Side-chain edits in a minibinder against a bacterial polymerase nucleotidyl transferase domain-containing protein

Target sequence: MVDPTVVTVVRNYLQTLHDYGLEVRFGVVFGSWGHGKADEWSDIDLLVVSPRFDNQRNRRDVDLLWRLAARSDSRIEPIPCGERQWLEDNSSAIVEIARREGEPIHLPGQDNVVDAQNK

Starting 70-residue binder: QSLKEFLKDPNILYEAAELKVIAKFRYRRYKEKGDTKKAEIARKVVEINSSIIKIHKEFIKLEEEEEKKQ

Co-folded model of the target and the binder:
């Protein structure tokens, strides 16, 4: 289970990405923090799942990931992942690790948001 | 070509981050198997890429501080 302070830090970072115009579906925390073993390595390995990365990793968007990580919490090390890649790619070791061992983190309101359209 | 362009190149950052994550995974697998020699090599790969990432993060932070200062 991921440390709640890490969850808060990551959630705020994802919200910051959204506010700067990068559409984020969710993040996935994995690696040392995904197992509660922060003392070996202090970094927060974070897969950032976004449709912006489905076809090409735009250099500007990747730069934004890292610039905003540095402003938010320098432990965050973001790795871009396409939404289609997250759903369908079985050839990426990083994506497989994140699926197996990672903790998904959603933006506030994405867990049960129903846009004001009646259900 | 300059050192500044290299330190800011996002390709270097995400490649180092990817290699670091793979090396962390291999480190855990080798430790589980008791292969301490390969685990130590994987640990060194983690540390090398962590240093690359740290240097780039520090450079980004310094440039942002200079922008604020004007």
């Amino acid at each position: 289970m991921v440390d709640p302070t890490v969850v808060t830090v990551v959630r705020n970072y994802l919200q910051t990405l959204h506010d700067y115009g990068l559409e984020v579906r969710f993040g996935v925390v994995f690696g040392s923090w995904g197992h509660g073993k922060a003392d070996e390595w202090s970094d927060i390995d974070l897969l950032v799942v976004s449709p912006r990365f489905d076809n090409q990793r735009n250099r500007r968007d990747v730069d934004l990931l890292w610039r905003l990580a540095a402003r938010s919490d320098s432990r965050i090390e973001p790795i871009p992942c396409g939404e289609r890649q997250w759903l369908e790619d079985n050839s990426s070791a990083i994506v497989e690790i994140a699926r197996r061992e990672g903790e998904p983190i959603h933006l506030p309101g994405q867990d049960n948001v129903v846009d004001a359209q009646n259900k | 070509q300059s050192l500044k362009e290299f330190l800011k190149d996002p390709n270097i950052l995400y490649e180092a981050a990817e290699l670091k994550v793979i090396a962390k995974f291999r480190y855990r697998r080798y430790k589980e198997k008791g292969d301490t020699k390969k685990a130590e090599i994987a640990r060194k790969v983690v540390e090398i890429n962590s240093s690359i990432i740290k240097i780039h993060k520090e450079f980004i932070k310094l440039e942002e501080e200079e922008e604020k200062k004007q």

All structures here were computed, and every gain, loss or neutral effect is a calculated estimate rather than a measurement.

Our calculations indicated that asparagine in place of the binder's Asp9 was neutral toward complex formation. In the starting design, which served as the baseline, this loop aspartate formed a salt bridge with the target's Arg59. The uncharged asparagine held no lasting contact, so that ion pair seemed to contribute little. Asp9 was retained.

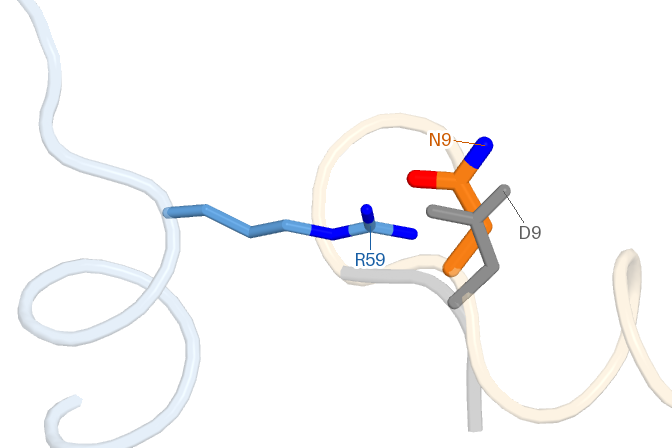
Asparagine in place of Asp9 near the target's Arg59, with the old side chain in gray, the new one in orange and target residues in blue. Dashes in these pictures mark polar contacts in a single prediction; the text follows the consensus of the predictions, so the two can differ.

With alanine in place of Glu65, in the binder's third helix, the predicted binding outlook was unchanged. Neither side chain engaged the target consistently, which probably explained the indifference. The neighboring Glu64 came to rest against the target's Arg67, but the edit was not kept.

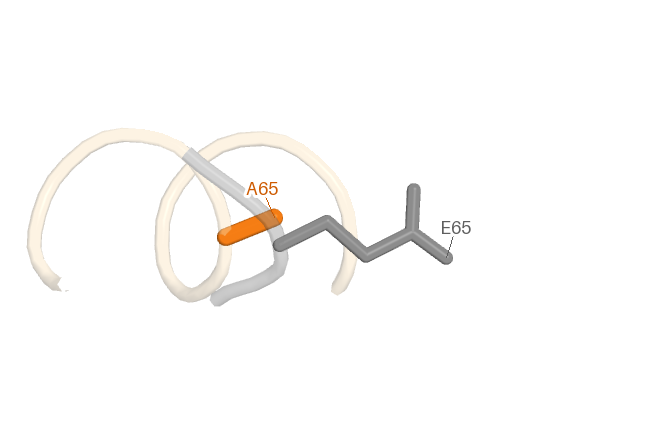
Alanine in place of Glu65, with the old binder overlaid on the new pose and no target residue near enough to be drawn.

The mutant with isoleucine in place of Val21 had a predicted affinity similar to the baseline's. From the binder's second helix, valine sat against the target's Phe30, Asp45 and Ile94. Isoleucine preserved these contacts and also reached Ile79. This largely hydrophobic patch apparently had room for another methylene without rewarding it, and Val21 stayed.

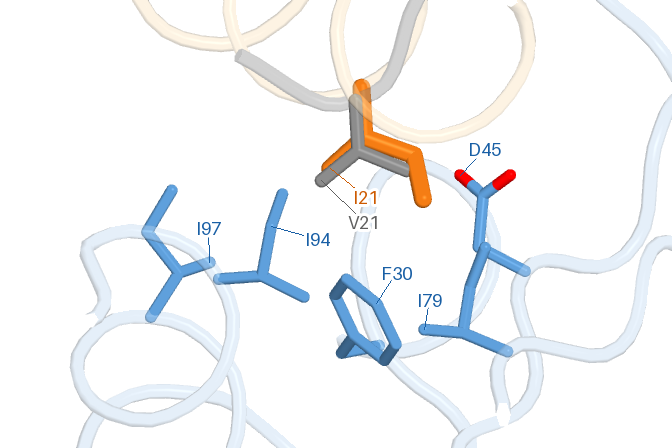
Isoleucine in place of Val21, with the target's Phe30, Asp45, Ile79, Ile94 and Ile97.

In silico, alanine in place of Tyr14 improved affinity greatly over the baseline. The tyrosine, in the second helix, had lain against the target's Arg57 and Pro80, whereas alanine touched only Pro80. The third helix also gave up contacts: binder Lys57 and Glu64 lost their salt bridges to the target's Glu77 and Arg71, and binder Ile60 left Arg67. These losses did not explain the gain. Possibly the ring had been too bulky for its site, and a small, helix-favoring residue let the binder seat more comfortably. This mutant became the baseline.

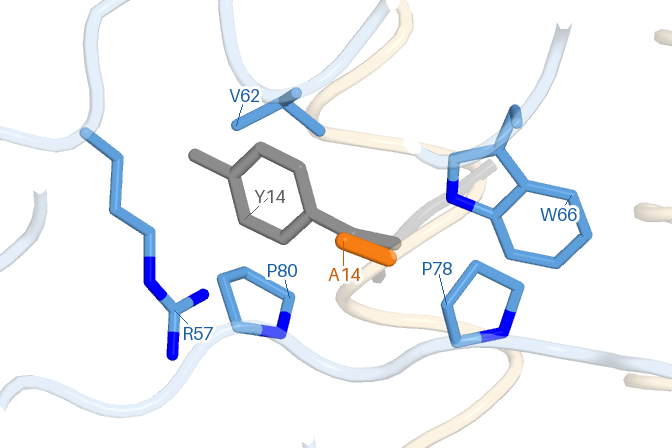
Alanine in place of Tyr14, with the target's Arg57, Val62, Trp66, Pro78 and Pro80.

Our calculations indicated that phenylalanine in place of Asn11 neither favored nor disfavored complex formation. This second-helix asparagine had only grazed the target's Arg57, Arg59 and Val62. The ring settled against those residues and Asn58, and binder Asp9 paired with Arg59. Covering more of this mostly polar surface seemed to offer no net benefit, so the edit was dropped.

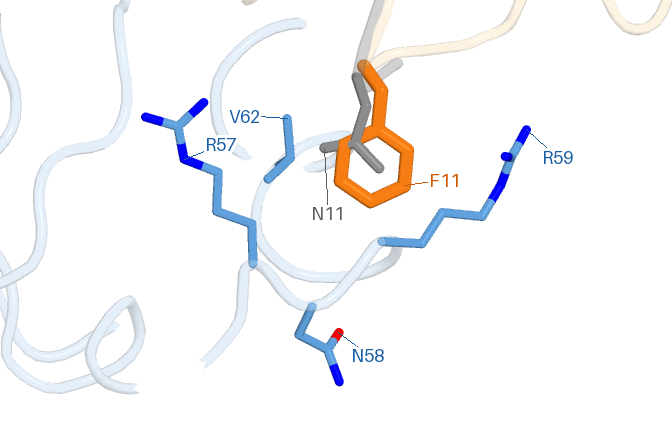
Phenylalanine in place of Asn11, with the target's Arg57, Asn58, Arg59 and Val62.

With arginine in place of Ser50, the predicted binding outlook was clearly positive. The short third-helix serine had made no persistent contact, but arginine lay against the target's Trp41 and formed a salt bridge with Asp43. Elsewhere, binder Lys20 and Arg43 gained salt bridges to the target's Asp45 and Glu40, and binder Glu47 hydrogen-bonded to Trp41. A long, positively charged side chain plausibly suited this acidic loop with its aromatic ring. Arg50 joined Ala14 in the baseline.

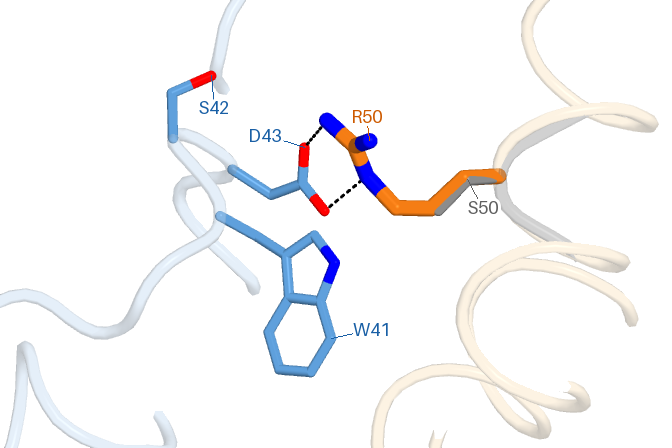
Arginine in place of Ser50, with the target's Trp41, Ser42 and Asp43.

The mutant with glutamate in place of Asn11 was predicted to bind about as well as the baseline. It exchanged asparagine's glancing contacts for a salt bridge with the target's Arg57. Charge pairing thus did no more here than the aromatic ring had, perhaps because water competed for these polar groups. Asn11 remained.

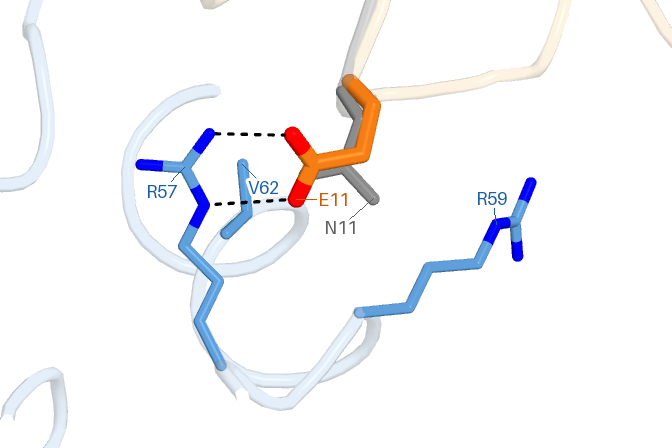
Glutamate in place of Asn11, with the target's Arg57, Arg59 and Val62.

In silico, tyrosine in place of Phe25 left affinity on par with the baseline. Both rings, projecting from the second helix, rested on the target's Ile97 and Glu101, and tyrosine also reached Trp33. The shared aromatic ring appeared to supply whatever this site needed, and the edit was not adopted.

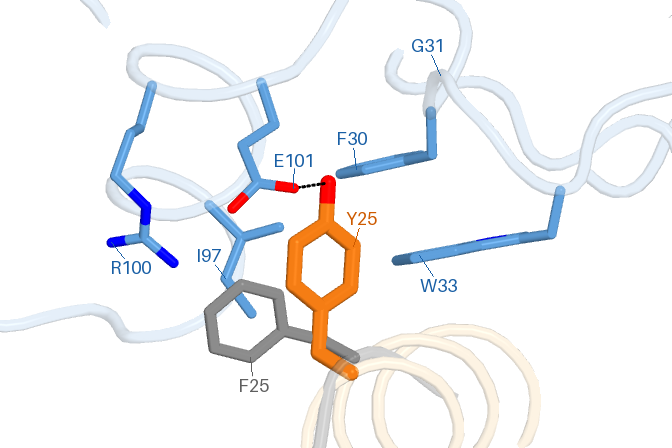
Tyrosine in place of Phe25, with the target's Phe30, Gly31, Trp33, Ile97, Arg100 and Glu101.

Our calculations indicated that valine in place of Ile22 had no clear effect on complex formation. This second-helix isoleucine had touched the target's Ala93, while the shorter valine touched the adjacent Ile94. One small hydrophobic contact seemed to substitute for another, and the baseline kept Ile22.

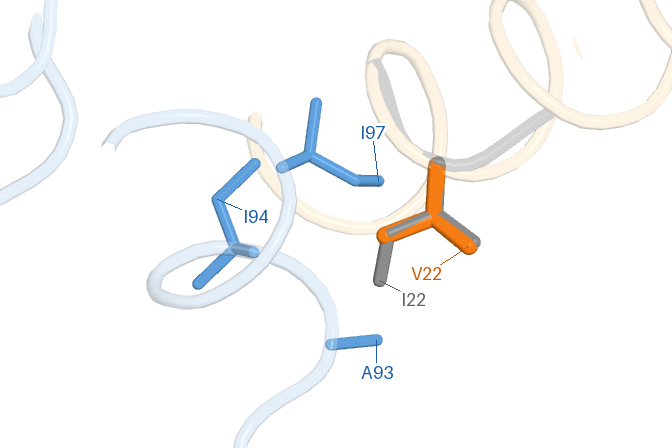
Valine in place of Ile22, with the target's Ala93, Ile94 and Ile97.

With arginine in place of Lys20, the predicted binding outlook was strongly negative. From the second helix, lysine had formed salt bridges with an acidic cluster on the target, made of Asp43, Asp45 and Glu77. Arginine kept them all and pressed against Asp43, while binder Ile53 lost its contact with Glu77. These modest changes did not account for so large a decline. The broad, flat guanidinium group may have fitted the cluster less well than lysine's compact ammonium group, despite the same charge. Lys20 was retained.

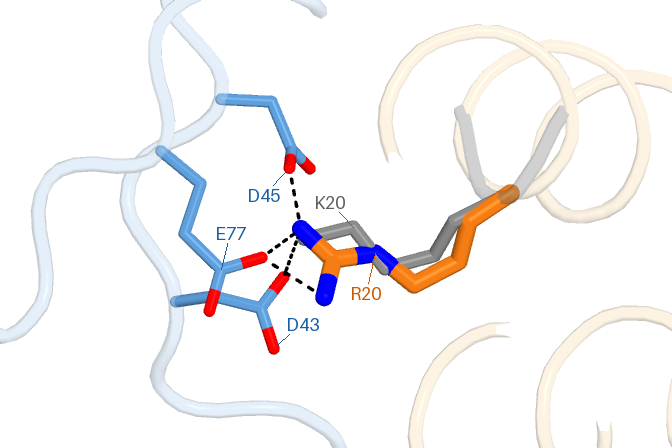
Arginine in place of Lys20, with the target's Asp43, Asp45 and Glu77.

The mutant with leucine in place of the binder's Lys57 was similar to the baseline in predicted affinity. This third-helix lysine had lain on the target's Trp66, hydrogen-bonded to the backbone of Ser74 and formed a salt bridge with Glu77. Leucine kept only the Trp66 contact, and binder Arg43 lost its pairing with Glu40. The polar interactions appeared dispensable, or else were offset by leucine's hydrophobic packing. The edit was set aside.

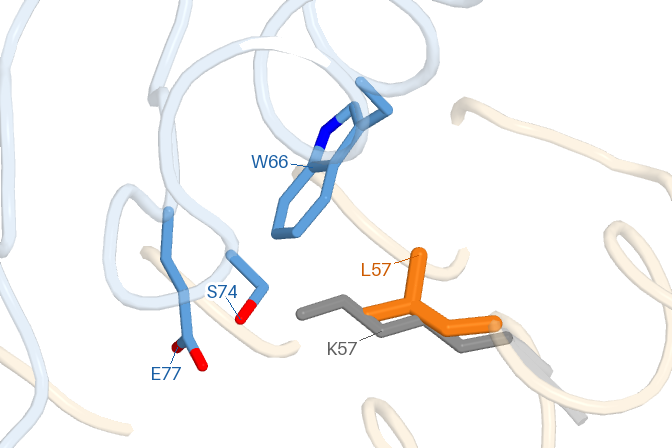
Leucine in place of Lys57, with the target's Trp66, Ser74 and Glu77.

In silico, tryptophan in place of Tyr27 gave an affinity level with the baseline's. Either side chain extended from the second helix onto the target's Trp41. The larger ring found no new partner, consistent with the unchanged outcome, and Tyr27 stayed.

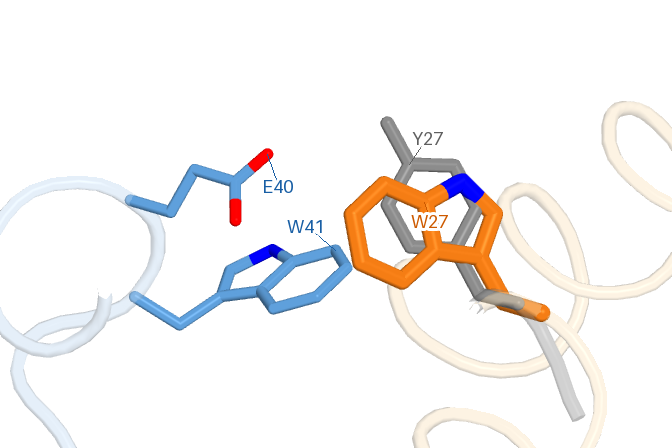
Tryptophan in place of Tyr27, with the target's Glu40 and Trp41.

Our calculations indicated that isoleucine in place of Val46 was neutral toward complex formation. Both branched side chains met the target's Trp41 from the third helix, suggesting that valine was already large enough. In the mutant, binder Arg29 also lay near the target's Arg100, a potentially repulsive arrangement that brought no evident net penalty. The baseline was unchanged.

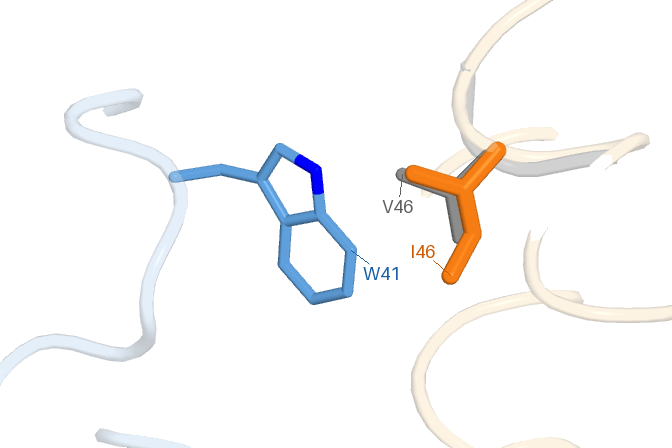
Isoleucine in place of Val46, with the target's Trp41.

With alanine in place of Leu13, the predicted binding outlook was clearly positive. Like leucine, alanine contacted the target's Trp66 from the second helix, but its neighbors gained interactions. The backbone of binder Pro10 hydrogen-bonded to Trp66, and binder Asn11 hydrogen-bonded to the backbone of the target's Arg57 and rested against Val62. Binder Lys57 meanwhile lost its contact with Trp66. Removing bulk probably let the start of the helix approach the target more closely. The baseline now carried Ala13, Ala14 and Arg50.

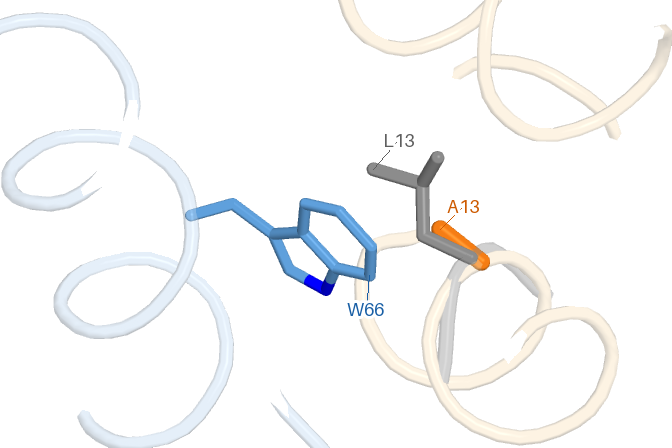
Alanine in place of Leu13, with the target's Trp66.

Tryptophan in place of Tyr27 was tested again on this new background, and the mutant's predicted affinity was similar to the baseline's. As before, both rings lay against the target's Trp41 alone. The site seemed indifferent to the choice between these aromatics, and tyrosine was kept.

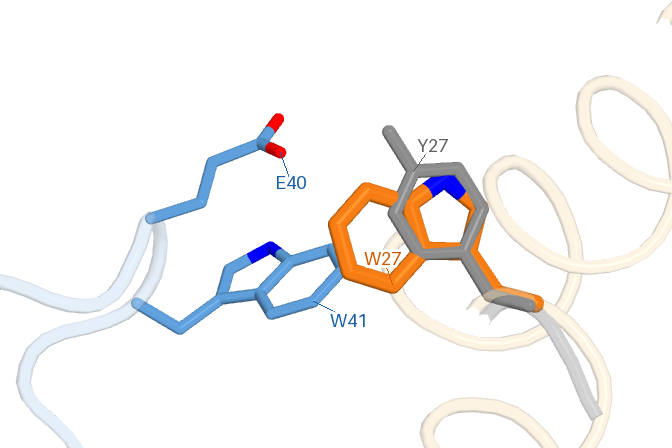
Tryptophan in place of Tyr27 on the Ala13 background, with the target's Glu40 and Trp41.

In silico, valine in place of Ile60 left affinity on par with the baseline. In the third helix, isoleucine had leaned on the target's Trp66 and Arg67, and valine still reached both. The extra carbon appeared to matter little, and the edit was not carried forward.

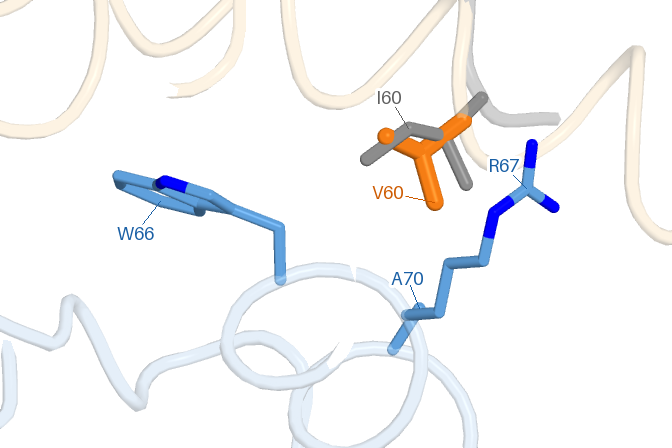
Valine in place of Ile60, with the target's Trp66, Arg67 and Ala70.

Our calculations indicated that alanine in place of Glu64 made little difference to complex formation. The glutamate, late in the third helix, had formed a salt bridge with the target's Arg71. Alanine had no stable partner, while binder Val21 picked up a contact with the target's Ile79. As with Asp9, an outlying ion pair seemed expendable. Glu64 remained.

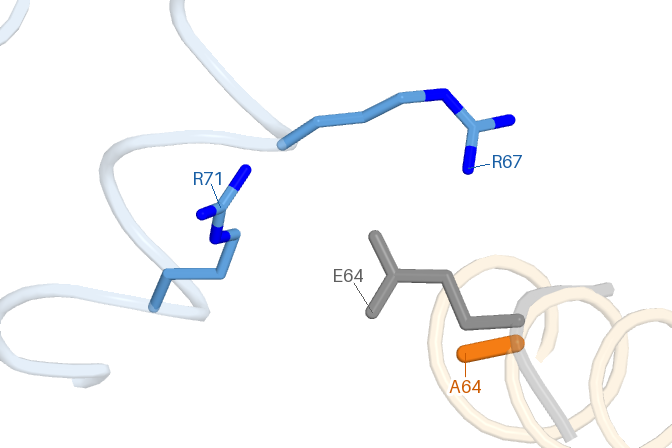
Alanine in place of Glu64, with the target's Arg67 and Arg71.

With lysine in place of the binder's Arg43, the predicted binding outlook was neutral. Both third-helix side chains paired with the target's Glu40 and lay against Trp41. Binder Glu47 came to rest on Trp41 but also drew near the like-charged Glu40. Unlike position 20, this site apparently accepted either basic residue, and Arg43 was retained.

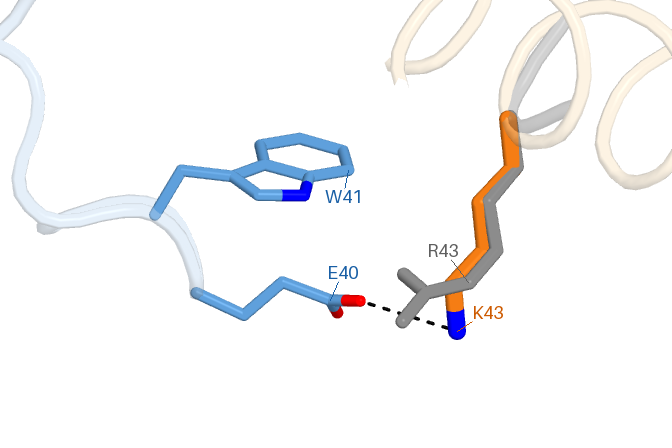
Lysine in place of Arg43, with the target's Glu40 and Trp41.

The best design overall carried alanine in place of Leu13, alanine in place of Tyr14 and arginine in place of Ser50. It was predicted to bind far better than the starting design, and its interface was modelled with confidence.

Final binder sequence: QSLKEFLKDPNIAAEAAELKVIAKFRYRRYKEKGDTKKAEIARKVVEINRSIIKIHKEFIKLEEEEEKKQ

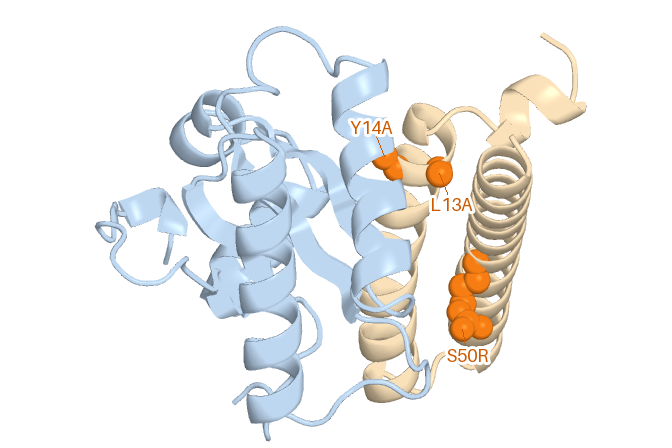
The whole final complex, with the target in pale blue, the binder in pale orange and the side chains that differ from the start as orange spheres.

Taken together, the predictions favored small side chains early in the binder's second helix, with alanine at position 13 against the target's Trp66 and at position 14 against Pro80. They also favored positive charge facing the target's acidic residues: lysine at position 20 for Asp43, Asp45 and Glu77, and arginine at position 50 for Asp43 and the ring of Trp41. Binder Lys24 and Arg28 paired with acidic residues too, but were never varied.

Nonpolar and aromatic contacts filled out the modelled interface. Binder positions 21, 22 and 25 covered the target's Phe30, Ile94 and Ile97, positions 27 and 46 met Trp41, and position 60 met Trp66. Conservative swaps at these sites were tolerated without predicted gain, and removing the salt bridge at binder position 9, 57 or 64 cost little. The predictions argued against bulky residues at positions 13 and 14, a short serine at position 50 and arginine at position 20, and they showed that an added contact did not by itself make a better design.